User: The target is an mRNA interferase from Curtobacterium sp. Leaf261: MVIRRGDVHWARLTQTDGLVKRRPVLVVQADRFNRSRIGSVLVVPLTSNTAAGEYPGNVFVPSSVSGLARDSVVTTPEVRSLQRHEVDERIAELPLSLVRDVDRGLRLVLGL

The starting binder is a nanobody, numbered sequentially: EVQLVESGGGLVQAGGSLRLSCVASGIDISGNQLAWYRQPPGNERDWVATISRDYSFYADSVKGRFTVSRDNAKNTLYLQMNSLEPEDTATYYCWDNYNGIWGQGTLVTVSS

Predicted complex (target, then binder):
């Protein structure tokens, strides 16, 4: 399976209670690392709770480009490191302009 | 200082139209993902619409009736509201996602 920055995938995320839930995630790891032998992938979850857009740096993504049933928000502070085997099928490739909005949000929340 | 100032609210009959403006000063909002939210009396703040560089997104309750736009030369965000309903009665706020800044709000009242 090819993993590329800016793609939306299903993934298996372990919640704080220890339960594993299948969630959509955006790949934010640079492709030089995606093409390497590194076993991990940096991702950010998407949520259908559009109220999450009230938080600075979070990015609205319409369902028409995410491939998801509902409009979603990329929750930029929730960067997760997953194992490659925890990343499941690709849903969509986000348009570059939305990936750039996510980039600005990540710089904001990471202090860069 | 840095601020967002909404204007254009007022009293309007059901079926009518209003155009809200949000003027930014002290910051450049061009290229940012910007949004409109509204807070009906006695209720929680709801997402209305978001504009990014190439895309606009709308809550289901306003699709086809409201249009979000921007004029980068005037550093201004707009909300064109058509076919207004009493349920649209709320204080409307603009939000700059990148800078984490809210406006003060403008009241829209839609009478039957």
């Amino acid at each position: 399976m090819v993993i590329r920055r800016g793609d939306v995938h299903w993934a298996r995320l372990t919640q704080t209670d220890g339960l594993v839930k299948r969630r959509p995630v955006l790949v934010v790891q640079a492709d030089r690392f995606n093409r390497s032998r590194i076993g991990s992938v940096l991702v950010v979850p998407l949520t259908s709770n559009t109220a999450a857009g009230e938080y600075p740096g979070n990015v609205f993504v319409p369902s028409s480009v995410s491939g998801l049933a509902r409009d979603s928000v990329v929750t930029t502070p929730e960067v997760r490191s997953l194992q490659r085997h925890e990343v499941d099928e690709r849903i969509a490739e986000l348009p570059l302009s939305l990936v750039r909005d996510v980039d600005r949000g990540l710089r904001l929340v990471l202090g860069l | 200082e840095v601020q967002l100032v909404e204007s254009g609210g007022g009293l309007v009959q059901a079926g009518g139209s209003l155009r809200l403006s949000c003027v930014a000063s002290g910051i450049d909002i061009s290229g940012n993902q910007l949004a409109w939210y509204r807070q009906p009396p006695g209720n929680e703040r709801d997402w209305v619409a978001t504009i990014s560089r190439d895309y606009s997104f709308y809550a289901d309750s306003v699709k086809g009736r409201f249009t979000v736009s921007r004029d980068n030369a005037k550093n201004t965000l707009y909300l064109q509201m058509n076919s207004l309903e009493p349920e649209d009665t709320a204080t409307y706020y603009c939000w700059d996602n990148y800078n984490g800044i809210w406006g003060q709000g403008t009241l829209v009242t839609v009478s039957s």

Every structure and effect discussed here rests on a computed prediction, not a measurement.

The first trial puts aspartate in place of binder Arg53, which grazes target Ser97 and Arg100. Would you expect this to destabilise the complex?

Model: Yes, the complex is predicted to be less stable. Asp53 forms a salt bridge with target Arg100, but binder Gln33, Tyr37 and Trp47 lose contacts, which may outweigh the gains. The starting design stays.

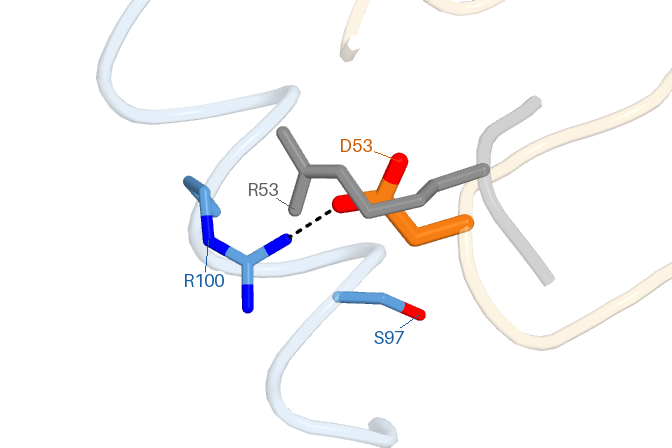
Aspartate (orange) in place of binder Arg53 (gray), with target Ser97 and Arg100 (blue). The close-ups each come from a single predicted structure, whose polar contacts are dashed; some don't hold up in repeat predictions, and the text doesn't count them.

User: Binder Thr50 rests against target Phe60, and binder Asp54 hydrogen-bonds to target Ser97. What is the expected outcome of asparagine in place of Thr50 and glutamine in place of Asp54?

Model: Binding is likely impaired relative to the start. The variant cannot be placed reliably on the target, so its contacts offer no explanation.

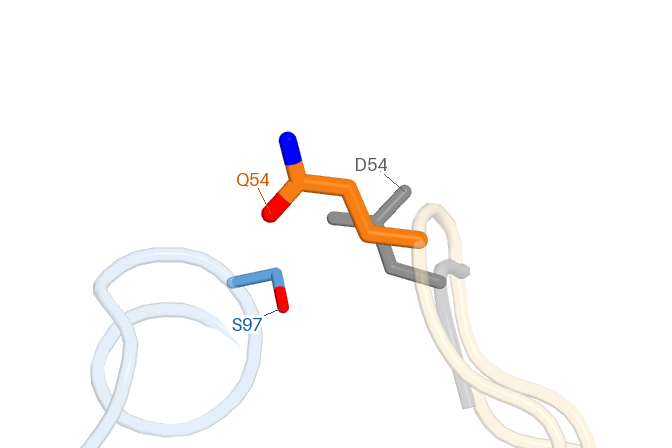
Glutamine in place of binder Asp54, with target Ser97.

User: Binder Tyr58 brushes target Asp71, and binder Asn97 hydrogen-bonds to the target backbone at Gly57 and Asn58. How would valine in place of Tyr58 and phenylalanine in place of Asn97 change the interaction?

Model: They are predicted to weaken it. The pose is uncertain. Phenylalanine lacks asparagine's hydrogen-bonding amide, a plausible cost, though either swap could be responsible.

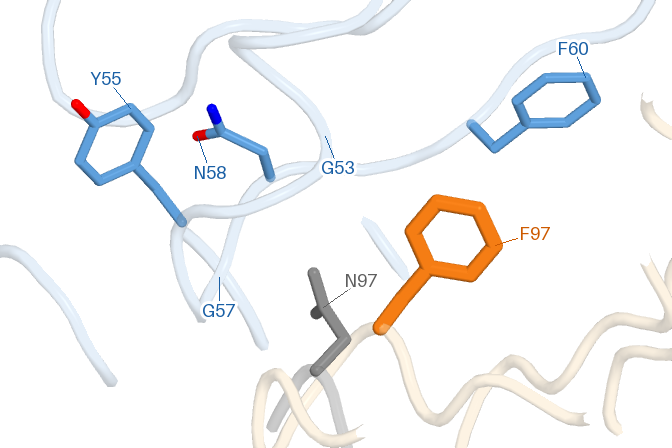
Phenylalanine in place of binder Asn97, with target Gly57 and Asn58.

User: Target Arg104 hydrogen-bonds to the backbone of binder Gly31 and lies against binder Tyr98. What do aspartate in place of Gly31 and phenylalanine in place of Tyr98 do to binding?

Model: They strengthen predicted binding, making this the best design so far. Asp31 only skims target Arg104, while Phe98 lies against target Asp101, Arg104 and Gly105. Shedding the hydroxyl may seat the ring better on this helix, but the swaps' effects cannot be separated.

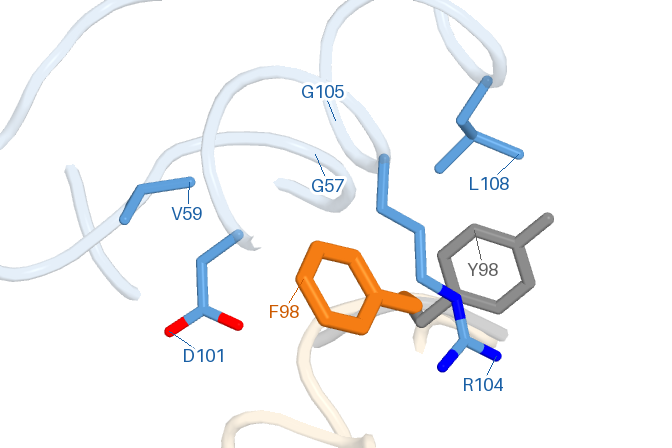
Phenylalanine in place of binder Tyr98, with target Asp101, Arg104 and Gly105.

User: Binder Asn32 hydrogen-bonds to target Arg104, on the helix that binder Phe98 covers. Would tyrosine in place of Asn32 and tryptophan in place of Phe98 loosen the hold?

Model: Yes, the modelled hold loosens greatly. Both new rings touch target Arg104, but the hydrogen bond and the packing against target Asp101 and Gly105 disappear. The pair may be too bulky here.

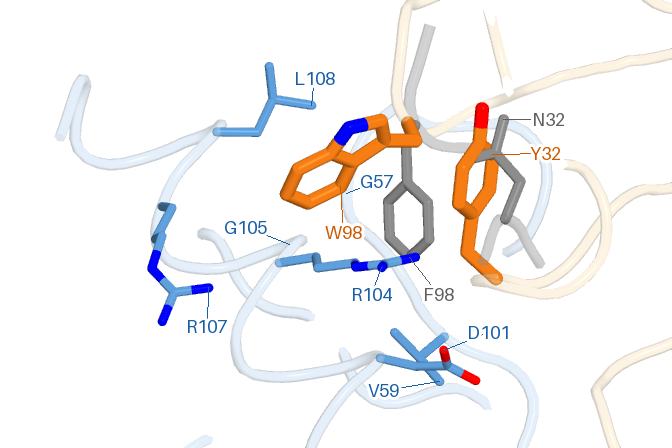
Tyrosine and tryptophan in place of binder Asn32 and Phe98, with target Asp101, Arg104 and Gly105.

User: Binder Ser52 scarcely reaches target Leu98 and Asp101. True or false: relative to the best design so far, isoleucine in place of Ser52 would favor binding.

Model: True, as predicted, and the swap carries forward. Ile52 presses against target Asp101. Binder Arg53 gains a salt bridge to that aspartate, and binder Gln33 and Asn97 add hydrogen bonds to the target backbone, though some packing is lost elsewhere. The larger, nonpolar side chain probably fills space that serine leaves open.

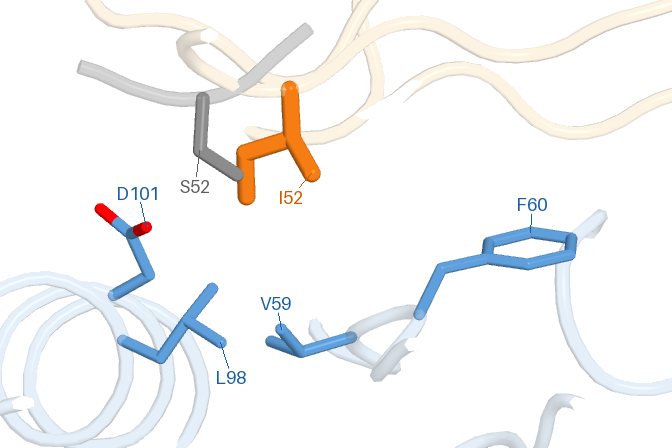
Isoleucine in place of binder Ser52, with target Leu98 and Asp101.

User: Binder Asn32 hydrogen-bonds to target Arg104, and binder Gln33 to the target backbone at Asn58 and Phe60. Would threonine in place of Asn32 and tyrosine in place of Gln33 destabilise the complex?

Model: Yes, predicted stability falls sharply. No dependable pose emerges. Removing both amides may sacrifice their hydrogen bonds, but neither swap can be singled out.

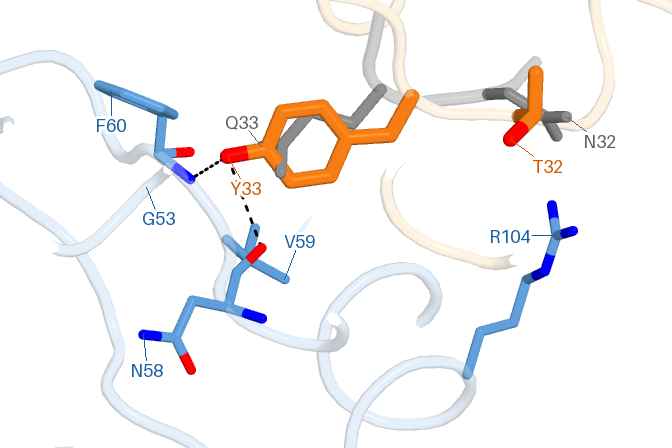
Threonine and tyrosine in place of binder Asn32 and Gln33, with target Asn58, Phe60 and Arg104.

User: Binder Arg53 touches target Ser97, hydrogen-bonds to its backbone and pairs with target Asp101. Binder Ser56 has no lasting contact. What is the expected outcome of histidine in place of Arg53 and threonine in place of Ser56?

Model: Predicted binding improves, and both swaps join the best design so far. His53 nestles against target Ser97 and Asp101, hydrogen-bonding to both, while Thr56 finds no regular partner. A compact polar ring may suit this helix, although threonine could contribute indirectly.

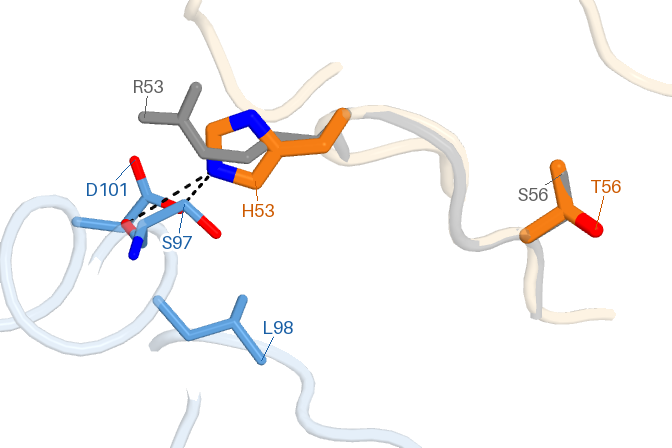
Histidine and threonine in place of binder Arg53 and Ser56, with target Ser97 and Asp101.

User: Binder Phe98 now sits against target Val59, Asp101 and Arg104. How would glutamate in place of Phe98 change the interaction?

Model: It is predicted to weaken it greatly. Glu98 forms a salt bridge with target Arg104 but lies near the negative target Asp101, and binder Asn32 loses its hydrogen bond. Repulsion and lost aromatic packing probably outweigh the new charge pair.

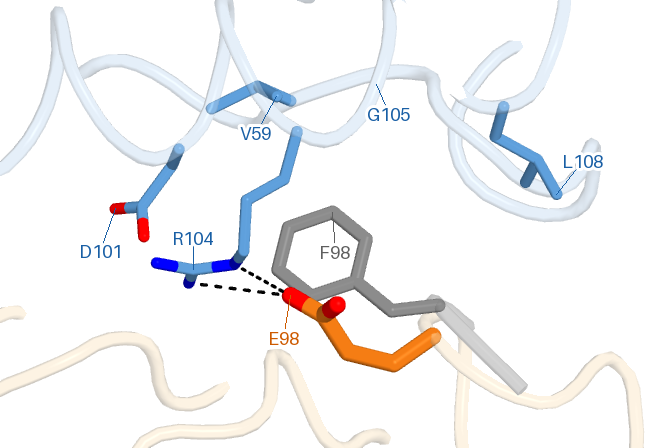
Glutamate in place of binder Phe98, with target Val59, Asp101 and Arg104.

User: Binder Asn32 hydrogen-bonds to target Arg104, and binder His53 to target Ser97 and Asp101. What do histidine in place of Asn32 and arginine in place of His53 do to binding?

Model: They weaken predicted binding. His32 hardly reaches target Arg104, which pairs with binder Asp31. Arg53 regains its salt bridge to target Asp101 but approaches the positive Arg104. That repulsion and the missing Asn32 bond may both count.

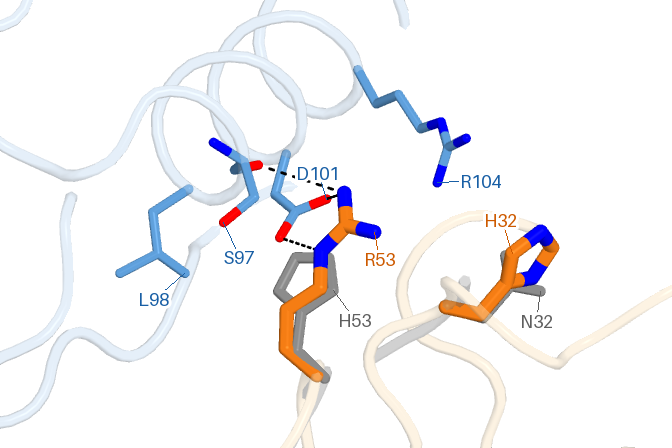
Histidine and arginine in place of binder Asn32 and His53, with target Ser97, Asp101 and Arg104.

User: Binder Asn97 now touches target Pro56 and hydrogen-bonds to that loop's backbone at Gly53, Tyr55, Gly57 and Asn58. Binder His53 holds target Ser97 and Asp101. Would lysine in place of His53 and tryptophan in place of Asn97 loosen the hold?

Model: Yes, the expected hold is far looser. The variant has no trustworthy placement. Tryptophan may be too large for asparagine's niche, though lysine could share the blame.

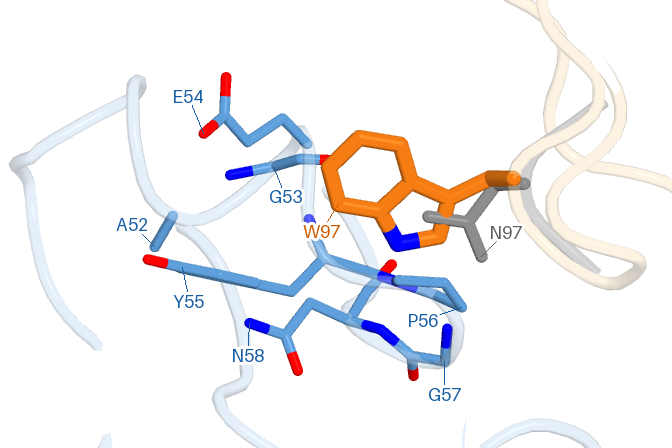
Tryptophan in place of binder Asn97, overlaid on the earlier design's pose, with target Gly53, Pro56 and Asn58.

User: Binder Phe57 contacts target Phe60, Val61, Pro62 and Asp71, while binder His53 meets target Ser97 and Asp101. True or false: arginine in place of His53 and tyrosine in place of Phe57 would favor binding.

Model: False; they are predicted to disfavor it strongly. Arg53 makes only a salt bridge to target Asp101, and Tyr57 keeps only target Phe60 and Pro62. Binder Ile52 leaves target Leu98 and Asp101 for Pro62, suggesting that the swaps together unseat this binder loop.

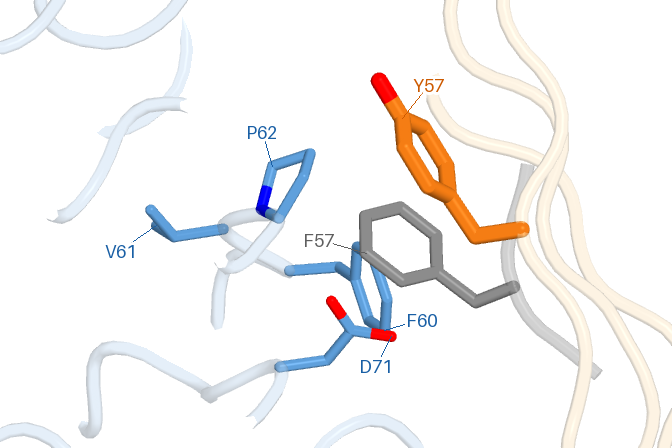
Tyrosine in place of binder Phe57, with target Phe60, Val61, Pro62 and Asp71.

User: Would leucine in place of binder Asn97, which hydrogen-bonds to the backbone around target Pro56, destabilise the complex?

Model: Yes, the modelled complex is much less stable. Leu97 touches target Pro56, Gly57 and Asn58 without hydrogen bonding, and binder Gln33 loses its bond to target Asn58. Since leucine is about asparagine's size, this lone swap suggests that the polar amide is what matters.

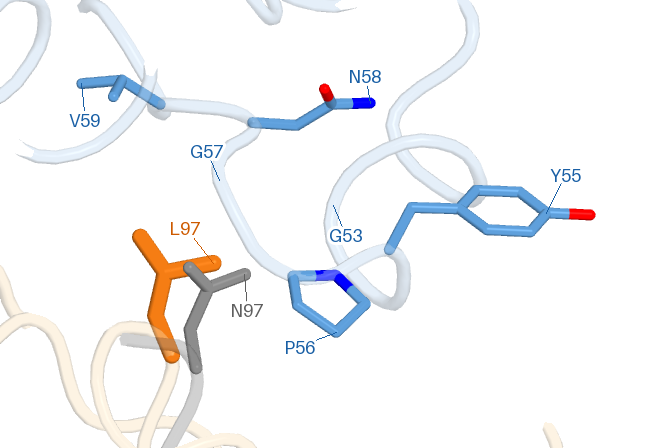
Leucine in place of binder Asn97, with target Pro56, Gly57 and Asn58.

User: Binder Gln33 bonds to the target backbone at Asn58 and Phe60, and binder Phe98 covers target Val59, Asp101 and Arg104. What is the expected outcome of arginine in place of Gln33 and glutamate in place of Phe98?

Model: Predicted binding falls far below the best design so far. The arrangement is too uncertain to read. Glutamate is already costly alone, so arginine's share is unknown.

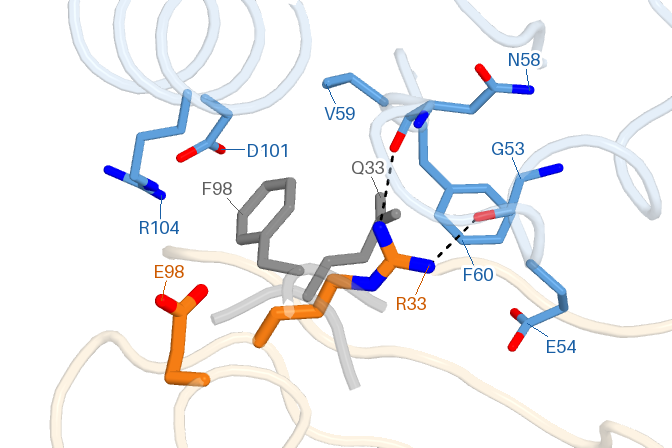
Arginine and glutamate in place of binder Gln33 and Phe98, with target Asn58, Phe60, Asp101 and Arg104.

User: How would glycine in place of binder Phe57, which lies against target Phe60, Val61, Pro62 and Asp71, change the interaction?

Model: It is predicted to strengthen it, and the swap is kept. Gly57 merely brushes target Phe60 and Asp71, but binder Gln33 gains packing against target Val59, and binder Tyr37 and Trp47 reach target Ala51. Removing the ring may let the neighbouring surface settle closer.

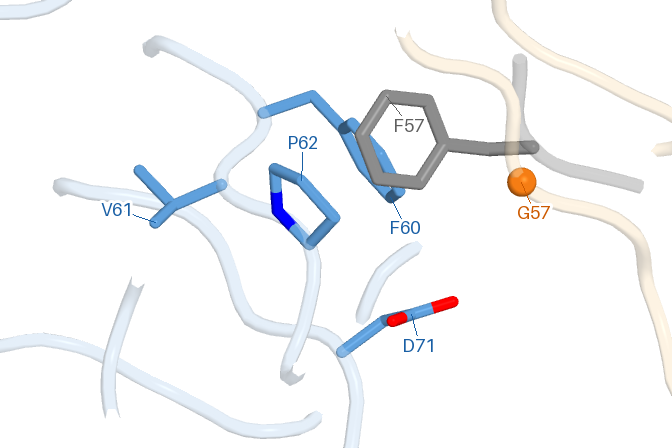
Glycine in place of binder Phe57, with target Phe60, Val61, Pro62 and Asp71.

User: Binder Asn32 bonds to target Arg104, and binder Asn97 to the backbone around target Pro56. What do glutamate in place of Asn32 and histidine in place of Asn97 do to binding?

Model: They greatly weaken predicted binding. Glu32 forms a salt bridge with target Arg104, but His97 engages only target Gly53, and the contacts with target Ala51 vanish. The lost backbone bonds are a plausible cause, though glutamate may contribute.

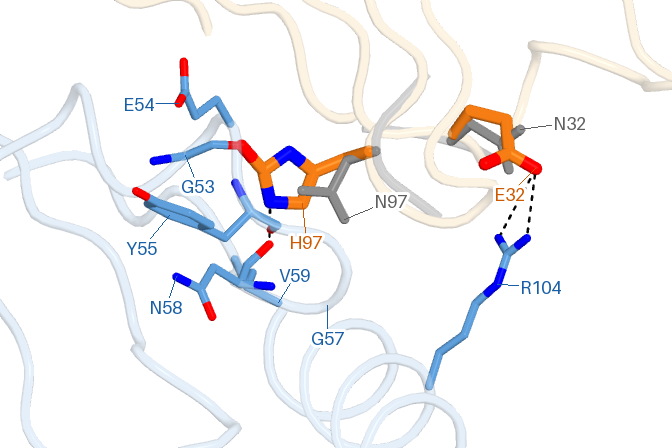
Glutamate and histidine in place of binder Asn32 and Asn97, with target Gly53 and Arg104.

User: Binder Ile52 rests against target Leu98 and Asp101, and binder Asn97 has those same backbone bonds. Would arginine in place of Ile52 and serine in place of Asn97 loosen the hold?

Model: Yes, the computed hold loosens. Arg52 trades packing for a salt bridge with target Asp101, and Ser97 keeps only a backbone-to-backbone bond with target Gly57. Serine may be too short to span the loop, and the lost packing could matter too.

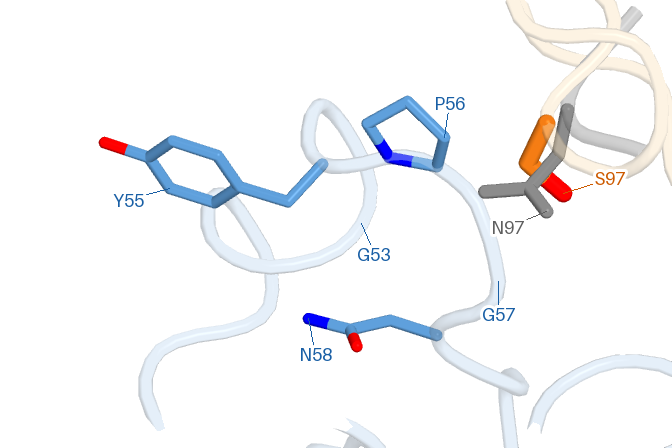
Serine in place of binder Asn97, with target Gly53, Tyr55, Gly57 and Asn58.

User: Binder His53 touches and hydrogen-bonds to target Ser97 and Asp101. True or false: tyrosine in place of His53 would favor binding.

Model: False; predicted binding is far weaker. Tyr53 makes the same contacts, so these do not explain the drop. Elsewhere, binder Gln33 loses target Asn58, and binder Tyr37 and Trp47 lose target Ala51, perhaps because the larger ring shifts the binder.

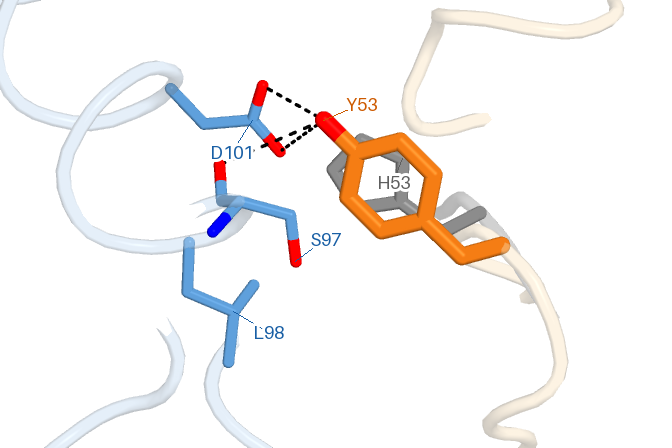
Tyrosine in place of binder His53, with target Ser97, Leu98 and Asp101.

User: Would glutamate in place of binder His53, the partner of target Ser97 and Asp101, destabilise the complex?

Model: Yes, a large loss of stability is predicted. Glu53 touches target Ser97 and pairs with target Arg100, but lacks histidine's hydrogen bonds and sits near target Asp101. That negative neighbour may help explain why both acids fare poorly here.

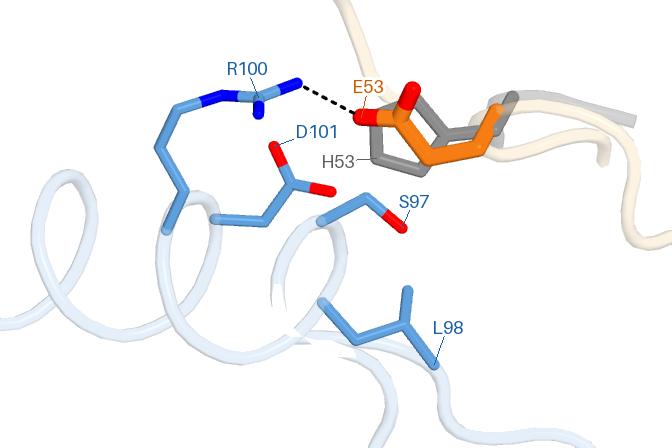
Glutamate in place of binder His53, with target Ser97, Arg100 and Asp101.

User: Which design is best overall, and what does this target want from a binder?

Model: The best carries Asp31, Ile52, His53, Thr56, Gly57 and Phe98, and is predicted to bind far better than the start, with a confidently modelled interface: EVQLVESGGGLVQAGGSLRLSCVASGIDISDNQLAWYRQPPGNERDWVATIIHDYTGYADSVKGRFTVSRDNAKNTLYLQMNSLEPEDTATYYCWDNFNGIWGQGTLVTVSS

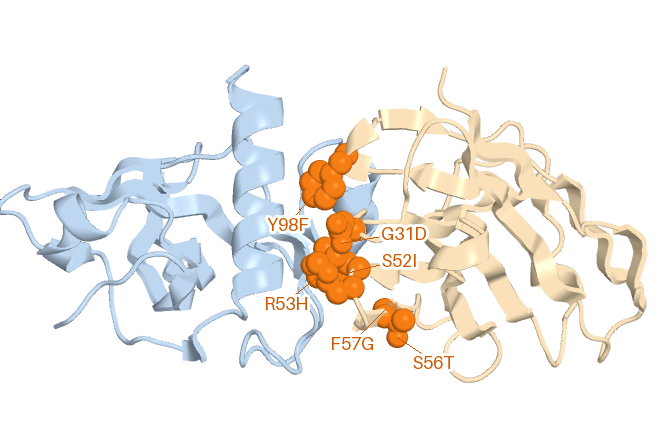
The final complex, with the target pale blue, the binder pale orange and side chains that differ from the start as orange spheres.

The predictions favor amides that hydrogen-bond to the target's exposed backbone: binder Asn97 around target Pro56, and binder Gln33 at target Asn58 and Phe60. Along the target helix from Ser97 to Arg104, they favor a binder with nonpolar Ile52, compact polar His53, aromatic Phe98 and hydrogen-bonding Asn32. The evidence for Asn32 and Gln33 comes only from paired swaps, as does that for Asp31 and Thr56.

Binder Tyr37, Trp47, Thr50, Tyr55, Trp95 and Trp102 supply the surrounding, mostly aromatic packing, while binder position 57 does better with glycine than with phenylalanine.

The predictions argue against acids at binder positions 53 and 98, a larger ring at 53, and replacing Asn97. They also discourage trading close packing or backbone hydrogen bonds for a salt bridge.